Fitting a minibinder to a DUF86 domain-containing protein

A surface that mixes hydrocarbon with charges of both signs sets a binder an awkward problem: it must cover the oily side chains without stranding a charged group or pressing like charges together. The site on this target, a DUF86 domain-containing protein from Planctomycetota, was such a surface, and the partner was a helical minibinder of 67 residues. Every structure and binding effect described here was computed, and none was measured.

Target sequence: MRDPRKYLFDIADSCQFLIEFTSNRKLDDYKKSRAFRSAVERELQIIGEAMAQLDRVSPQTSEKISEYRNIIAFRNIIVHGYDKLNPETVWDIIVEKIEPLLKQTNTAMQEIGE

Starting binder sequence: MTFEEIMEAARETIENPVDFADFKEAINELFAIIVLDDSFNGEEIDEMQEILYEMHDRIEEVFPGEQ

The target presented hydrophobic F74, I77, V90 and I93 on helices, with L85 on a loop. Around them lay acidic E67, D83 and E96, basic K84 and K97, and polar residues such as N70, N76 and H80. The binder met this surface with its second and third helices and the loop between them. Each mutant was made from the best design to that point, the current lead, and compared with it. All mutations were in the binder.

Mutant 1. E60K reversed a charge on helix 3, where the glutamate formed a salt bridge with target K84 but also lay close to acidic D83. When it was put into the binder, predicted affinity rose sharply. K60 found no steady partner. Elsewhere, binder F20, K24 and N28 let go of target K84, while I27, F31 and L36 picked up target Y82, V90 and D92, respectively. The gain may have come from this reseating, or from removing a long acidic side chain from beside D83. E60K was carried forward.

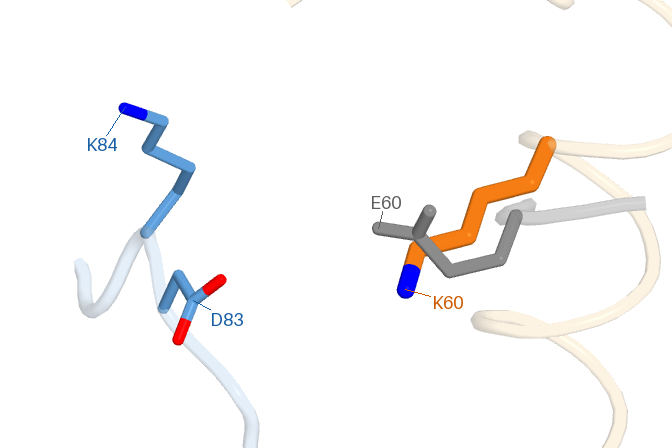
E60K beside target D83 and K84, with the old side chain in gray, the new one in orange and target residues in blue. In every panel, a dashed line is a polar contact in that particular model; the text goes by what most predictions agree on, which may be fewer bonds.

Mutant 2. L36F and Y53F were made together. On helix 2, L36 lay against target T89, D92, I93 and K97, its backbone hydrogen-bonding to K97; on helix 3, Y53 rested on target I77 and H80. The mutant's affinity was estimated to be far lower than that of the current lead. No reliable bound arrangement emerged, and the pair could not distinguish the cost of added bulk at 36 from that of a missing hydroxyl at 53.

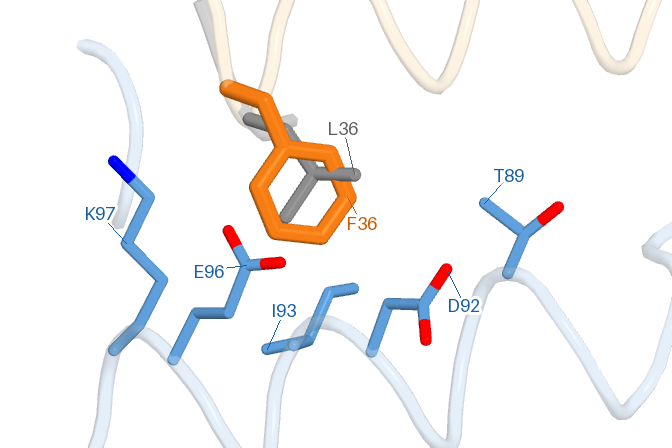
L36F with target T89, D92, I93, E96 and K97.

Mutant 3. Q49L replaced a helix 3 glutamine that leaned on target A73. Predicted affinity declined steeply, and the binder could not be placed with confidence. A neighboring alanine might seem to invite leucine, but target R69 and N76 were also nearby, and this polar margin probably suited a slender amide better than a branched hydrocarbon.

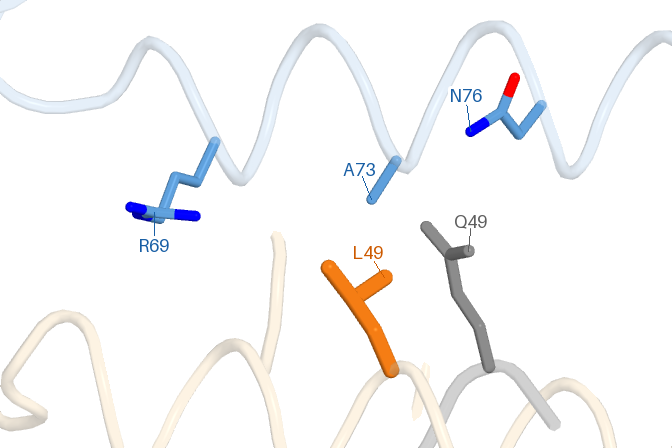
Q49L with target R69, A73 and N76.

Mutant 4. D38E lengthened an acidic side chain in the binder's loop, where the aspartate touched target E67 despite their like charges. With this change, the binder was predicted to bind much more loosely. The model offered no dependable complex to inspect, but the extra methylene may have carried the negative charge still closer to E67.

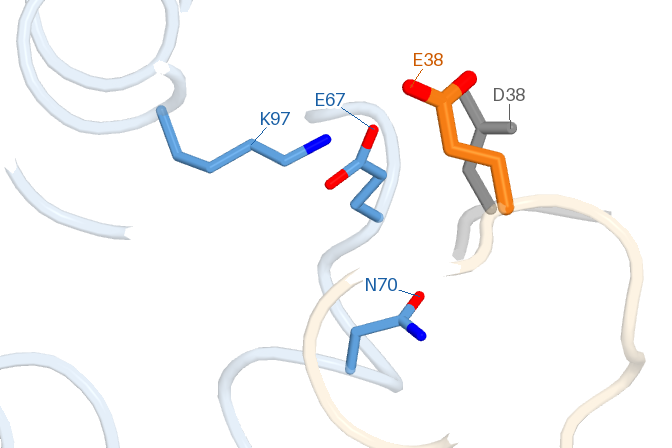
D38E with target E67, N70 and K97.

Mutant 5. A32V and Q49E altered an alanine on helix 2 that only grazed target T89 and the glutamine against target A73. When both went in, computed affinity fell. V32 still made only glancing contact, while E49 kept A73 and hydrogen-bonded to target N76. Binder F20, K24 and N28 returned to target K84, but I27 lost target Y82, and L36 lost D92 and its hydrogen bond to K97. The new bond apparently did not pay for the rearrangement, though neither mutation could be singled out.

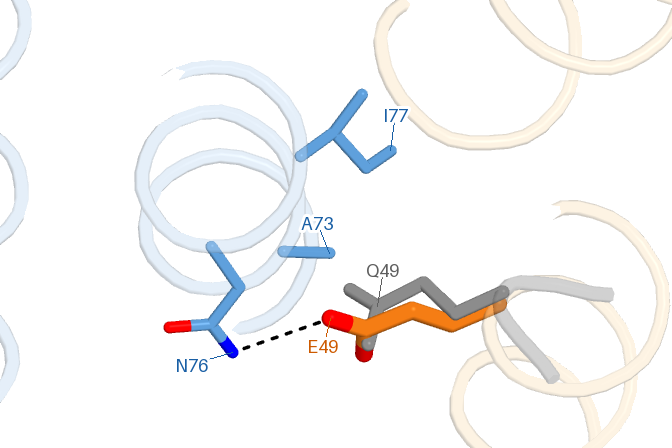
Q49E with target A73, N76 and I77.

Mutant 6. V35A trimmed a helix 2 valine that nestled against target F74 and I93. Affinity was estimated to be far below that of the current lead, and the docking became uncertain. Removing the two methyl groups presumably left part of the hydrophobic patch uncovered.

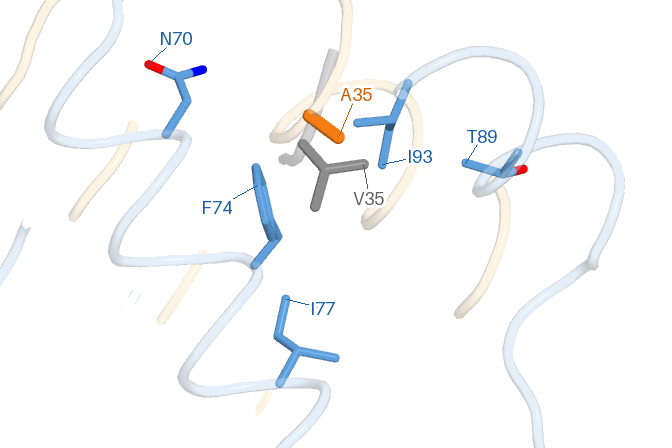
V35A with target N70, F74, I77, T89 and I93.

Mutant 7. F31Y was combined with L36F. On helix 2, F31 spanned target F74, I77, L85, T89 and V90, while L36 sat by target T89, D92, I93 and K97. Predicted affinity declined greatly, with no trustworthy placement of the binder. A hydroxyl is usually costly to bury among hydrocarbons, but the ring at 36 could equally have been responsible.

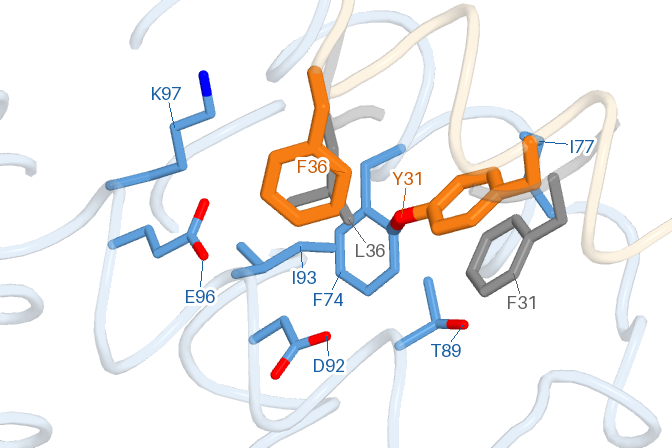
F31Y and L36F with target F74, I77, T89, D92, I93, E96 and K97.

Mutant 8. Y53H put a smaller ring in place of the tyrosine lying on target I77 and H80. The resulting binder was expected to bind far more weakly, and the prediction did not settle on a convincing complex. Histidine is shorter and more polar than tyrosine, so it probably made a poorer cover for I77.

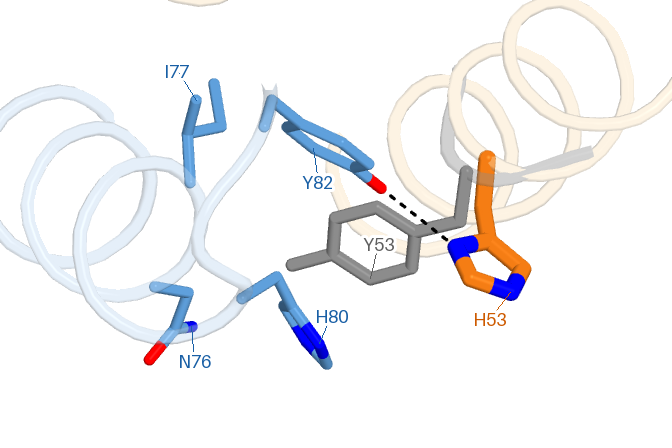
Y53H with target N76, I77, H80 and Y82.

Mutant 9. N28S and V35L changed two helix 2 residues, the asparagine touching target N86 and the valine against target F74 and I93. Putting them in lowered predicted affinity sharply and left the binding mode unresolved. Serine might have fallen short of N86, or leucine might have overfilled the valine's space; the double mutant could not say which.

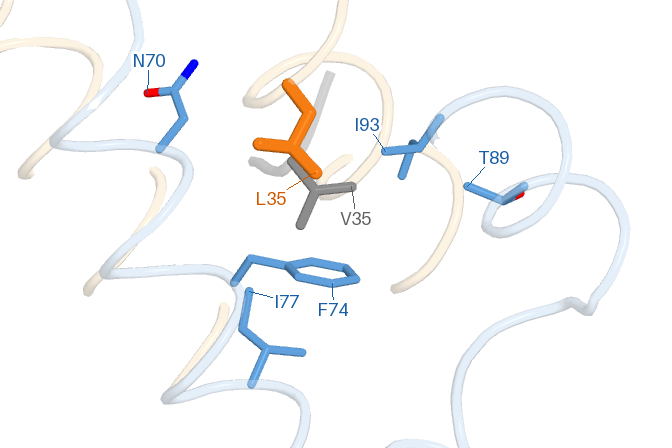
V35L with target N70, F74, I77, T89 and I93.

Mutant 10. D38P replaced the loop aspartate that pressed against target E67. This mutant's affinity was estimated to be higher than that of the current lead. P38 kept the contact with E67, binder Q49 reached target I77, and I27 left target Y82. Proline likely helped by occupying the spot without a repelling charge, which would also fit the result with glutamate, and it may have stiffened the loop. D38P joined E60K in the current lead.

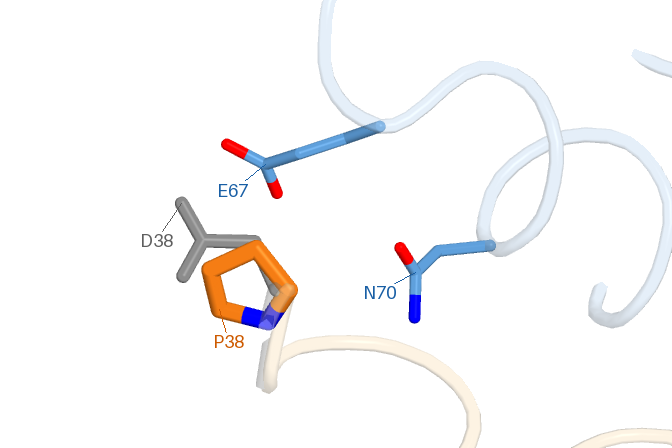
D38P with target E67 and N70.

Mutant 11. I34V and Y53L shrank two side chains that met target I77. I34, on helix 2, also made a backbone hydrogen bond to target N70, and Y53 also touched target H80. Computed affinity declined steeply. V34 kept the bond to N70, and L53 contacted H80 and target Y82, making a backbone hydrogen bond with the latter, but neither reached I77. Binder Q49 also left I77, hydrogen-bonding to target N76. Uncovering I77 was the likeliest explanation, although the blame could not be divided between the mutations.

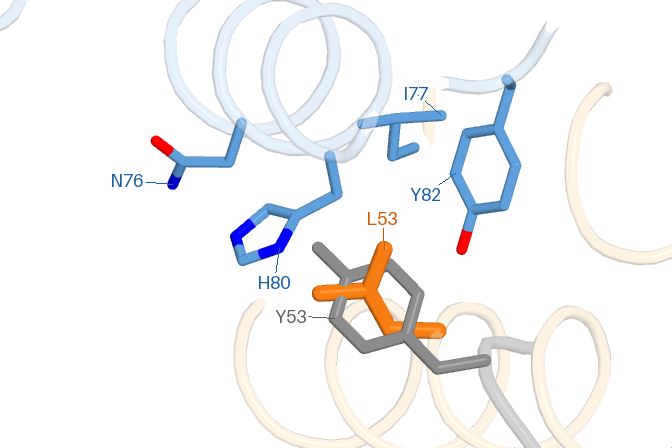
Y53L with target N76, I77, H80 and Y82.

Mutant 12. L36F was made alone, at the leucine that met target T89, D92, I93 and K97. With it in place, the binder was predicted to bind much more loosely, and no credible complex was found. The ring was therefore enough by itself to cause a large loss in this background, perhaps because it could not settle into the leucine's space. That left the roles of Y53F and F31Y in the earlier pairs open.

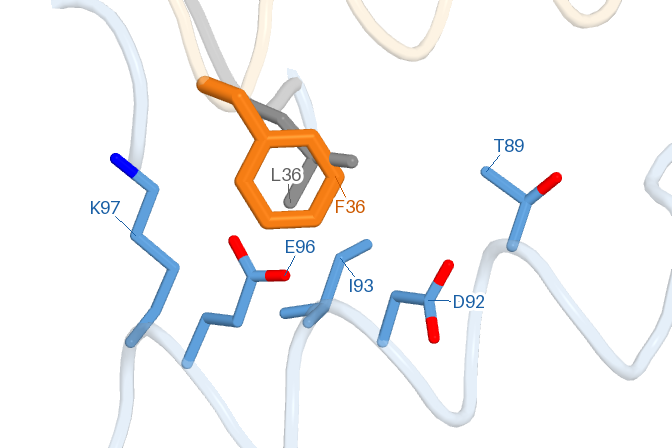
L36F with target T89, D92, I93, E96 and K97.

Mutant 13. F31Q put an amide in place of the ring that now touched target F74, I77, L85, N86, T89 and V90. When it was introduced, predicted affinity fell. Of these partners, Q31 retained only L85. Binder N28 lost target N86, and Q49 exchanged its contact with target I77 for a hydrogen bond to the backbone of A73. A flexible polar side chain seemed unable to replace a broad nonpolar face here.

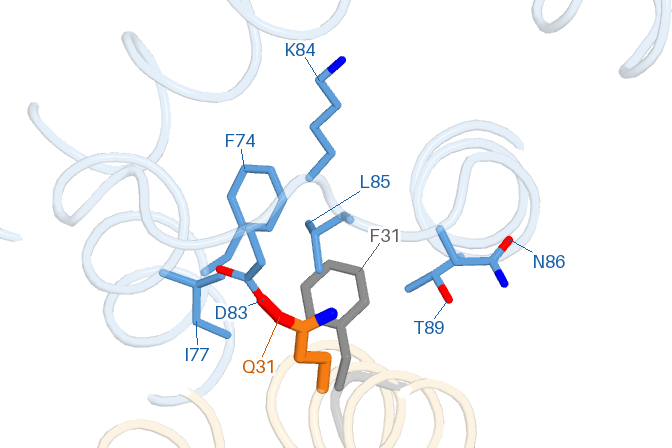
F31Q with target F74, I77, D83, K84, L85, N86 and T89.

Mutant 14. V35A was made again, now alongside P38, with the valine still against target F74 and I93. Affinity was estimated to be lower than that of the current lead, though the drop was less severe than before. This time the complex could be read: A35 touched I93 but no longer reached F74, supporting the idea that valine's bulk was needed to bridge them.

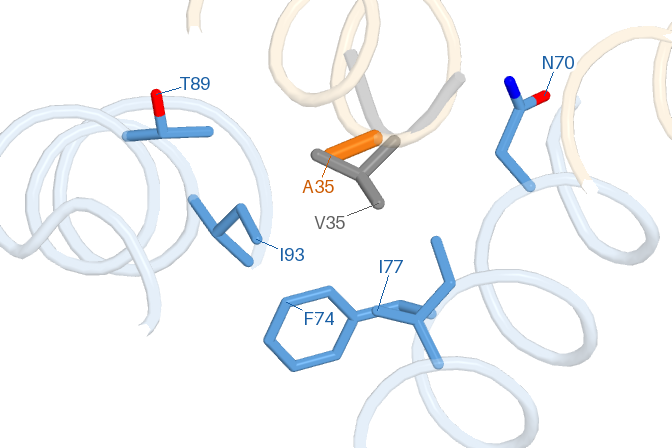
V35A with target N70, F74, I77, T89 and I93.

Mutant 15. H56F and K60D were made together on helix 3. In the current lead, H56 touched target Y82, and K60 had come to form a salt bridge with target D83. Predicted affinity improved. F56 lay across target I77, H80, G81 and K84, and D60 paired with K84. Binder N28 gained target L85 and hydrogen bonds to the backbone of K84 and N86, while L36 gave up target T89 and D92, and I45 left target R69. The ring plausibly extended the cover over I77, and the short aspartate may have reached K84 without crowding D83 as glutamate had. Neither mutation could be credited alone, and both were carried forward.

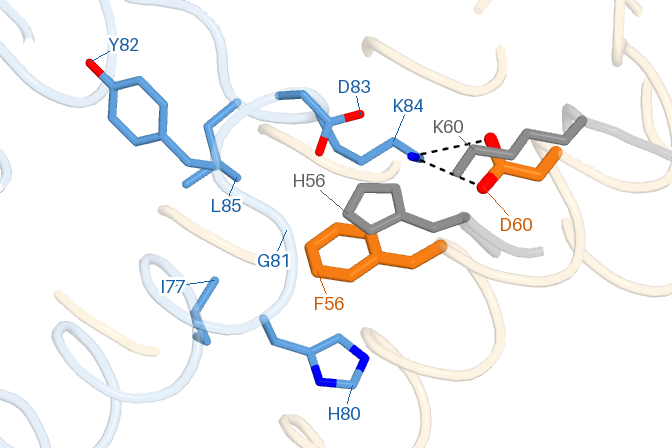
H56F and K60D with target I77, H80, G81, Y82, D83, K84 and L85.

Mutant 16. L36F was introduced into this new background, where the leucine touched target I93 and K97. The binder was predicted to bind far more loosely. F36 kept both partners and added target D92 and E96, while binder F31 lost target V90. The extra contacts set a nonpolar ring against acidic residues, and its bulk may have nudged helix 2 away from the hydrophobic patch.

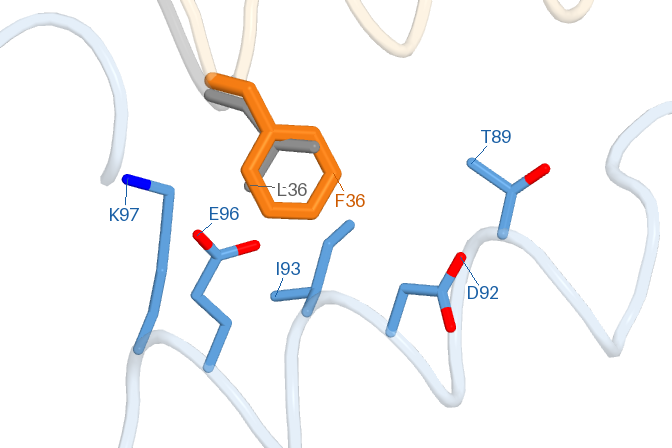
L36F with target T89, D92, I93, E96 and K97.

Mutant 17. L36F was paired once more with Y53F, starting from L36 against target I93 and K97 and Y53 against target I77 and H80. When both were put in, computed affinity fell. F36 again spread onto target D92 and E96, and binder F31 again lost target V90. F53 kept the tyrosine's partners and added target N76, while binder Q49 left I77 to hydrogen-bond with N76. The loss was milder than with L36F alone, so Y53F may have offset some of it, but Y53F was never tried by itself.

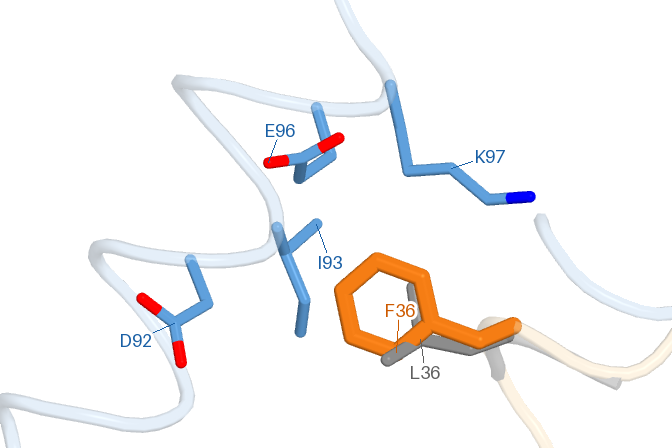
L36F with target D92, I93, E96 and K97.

The best design overall was mutant 15. It differed from the start by D38P, H56F and E60D, position 60 having passed through lysine on the way. It was predicted to bind far better than the starting binder, and its interface was modelled with confidence.

Final binder sequence: MTFEEIMEAARETIENPVDFADFKEAINELFAIIVLDPSFNGEEIDEMQEILYEMFDRIDEVFPGEQ

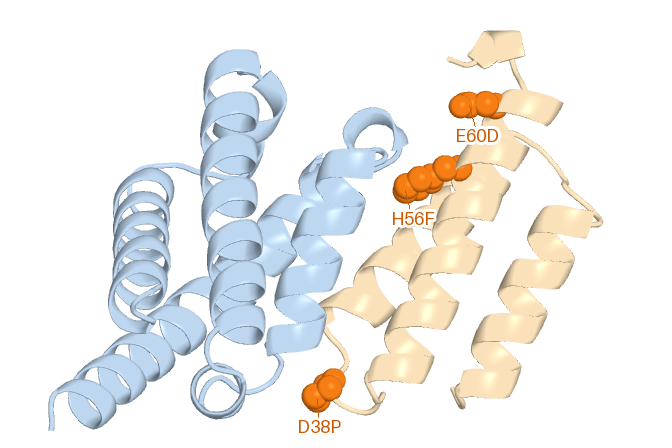
The whole final complex, with the target in pale blue, the binder in pale orange and the side chains that differ from the start as orange spheres.

Above all, the predictions favored closely fitted nonpolar cover for target F74, I77, L85, V90 and I93. Helix 2 of the binder supplied it with phenylalanine at 31, isoleucine at 34, valine at 35 and leucine at 36. Helix 3 continued it over target I77 and H80 with L52, a large aromatic at 53 and phenylalanine at 56. At the margins, the favored design used N28 to hydrogen-bond with the target's loop backbone, a neutral amide at 49 beside target A73, and an uncharged proline at 38 against target E67. At 60, lysine was preferred to the original glutamate, and aspartate paired with target K84 did well in company with F56, so no simple charge rule applied there.

The predictions disfavored glutamine at 31, alanine at 35, phenylalanine at 36, an acid at 38, leucine at 49, histidine at 53, and shrinking 34 and 53 together. Extra contacts at the polar rim did not rescue predicted affinity when they came with a loss of cover over the target's hydrophobic patch.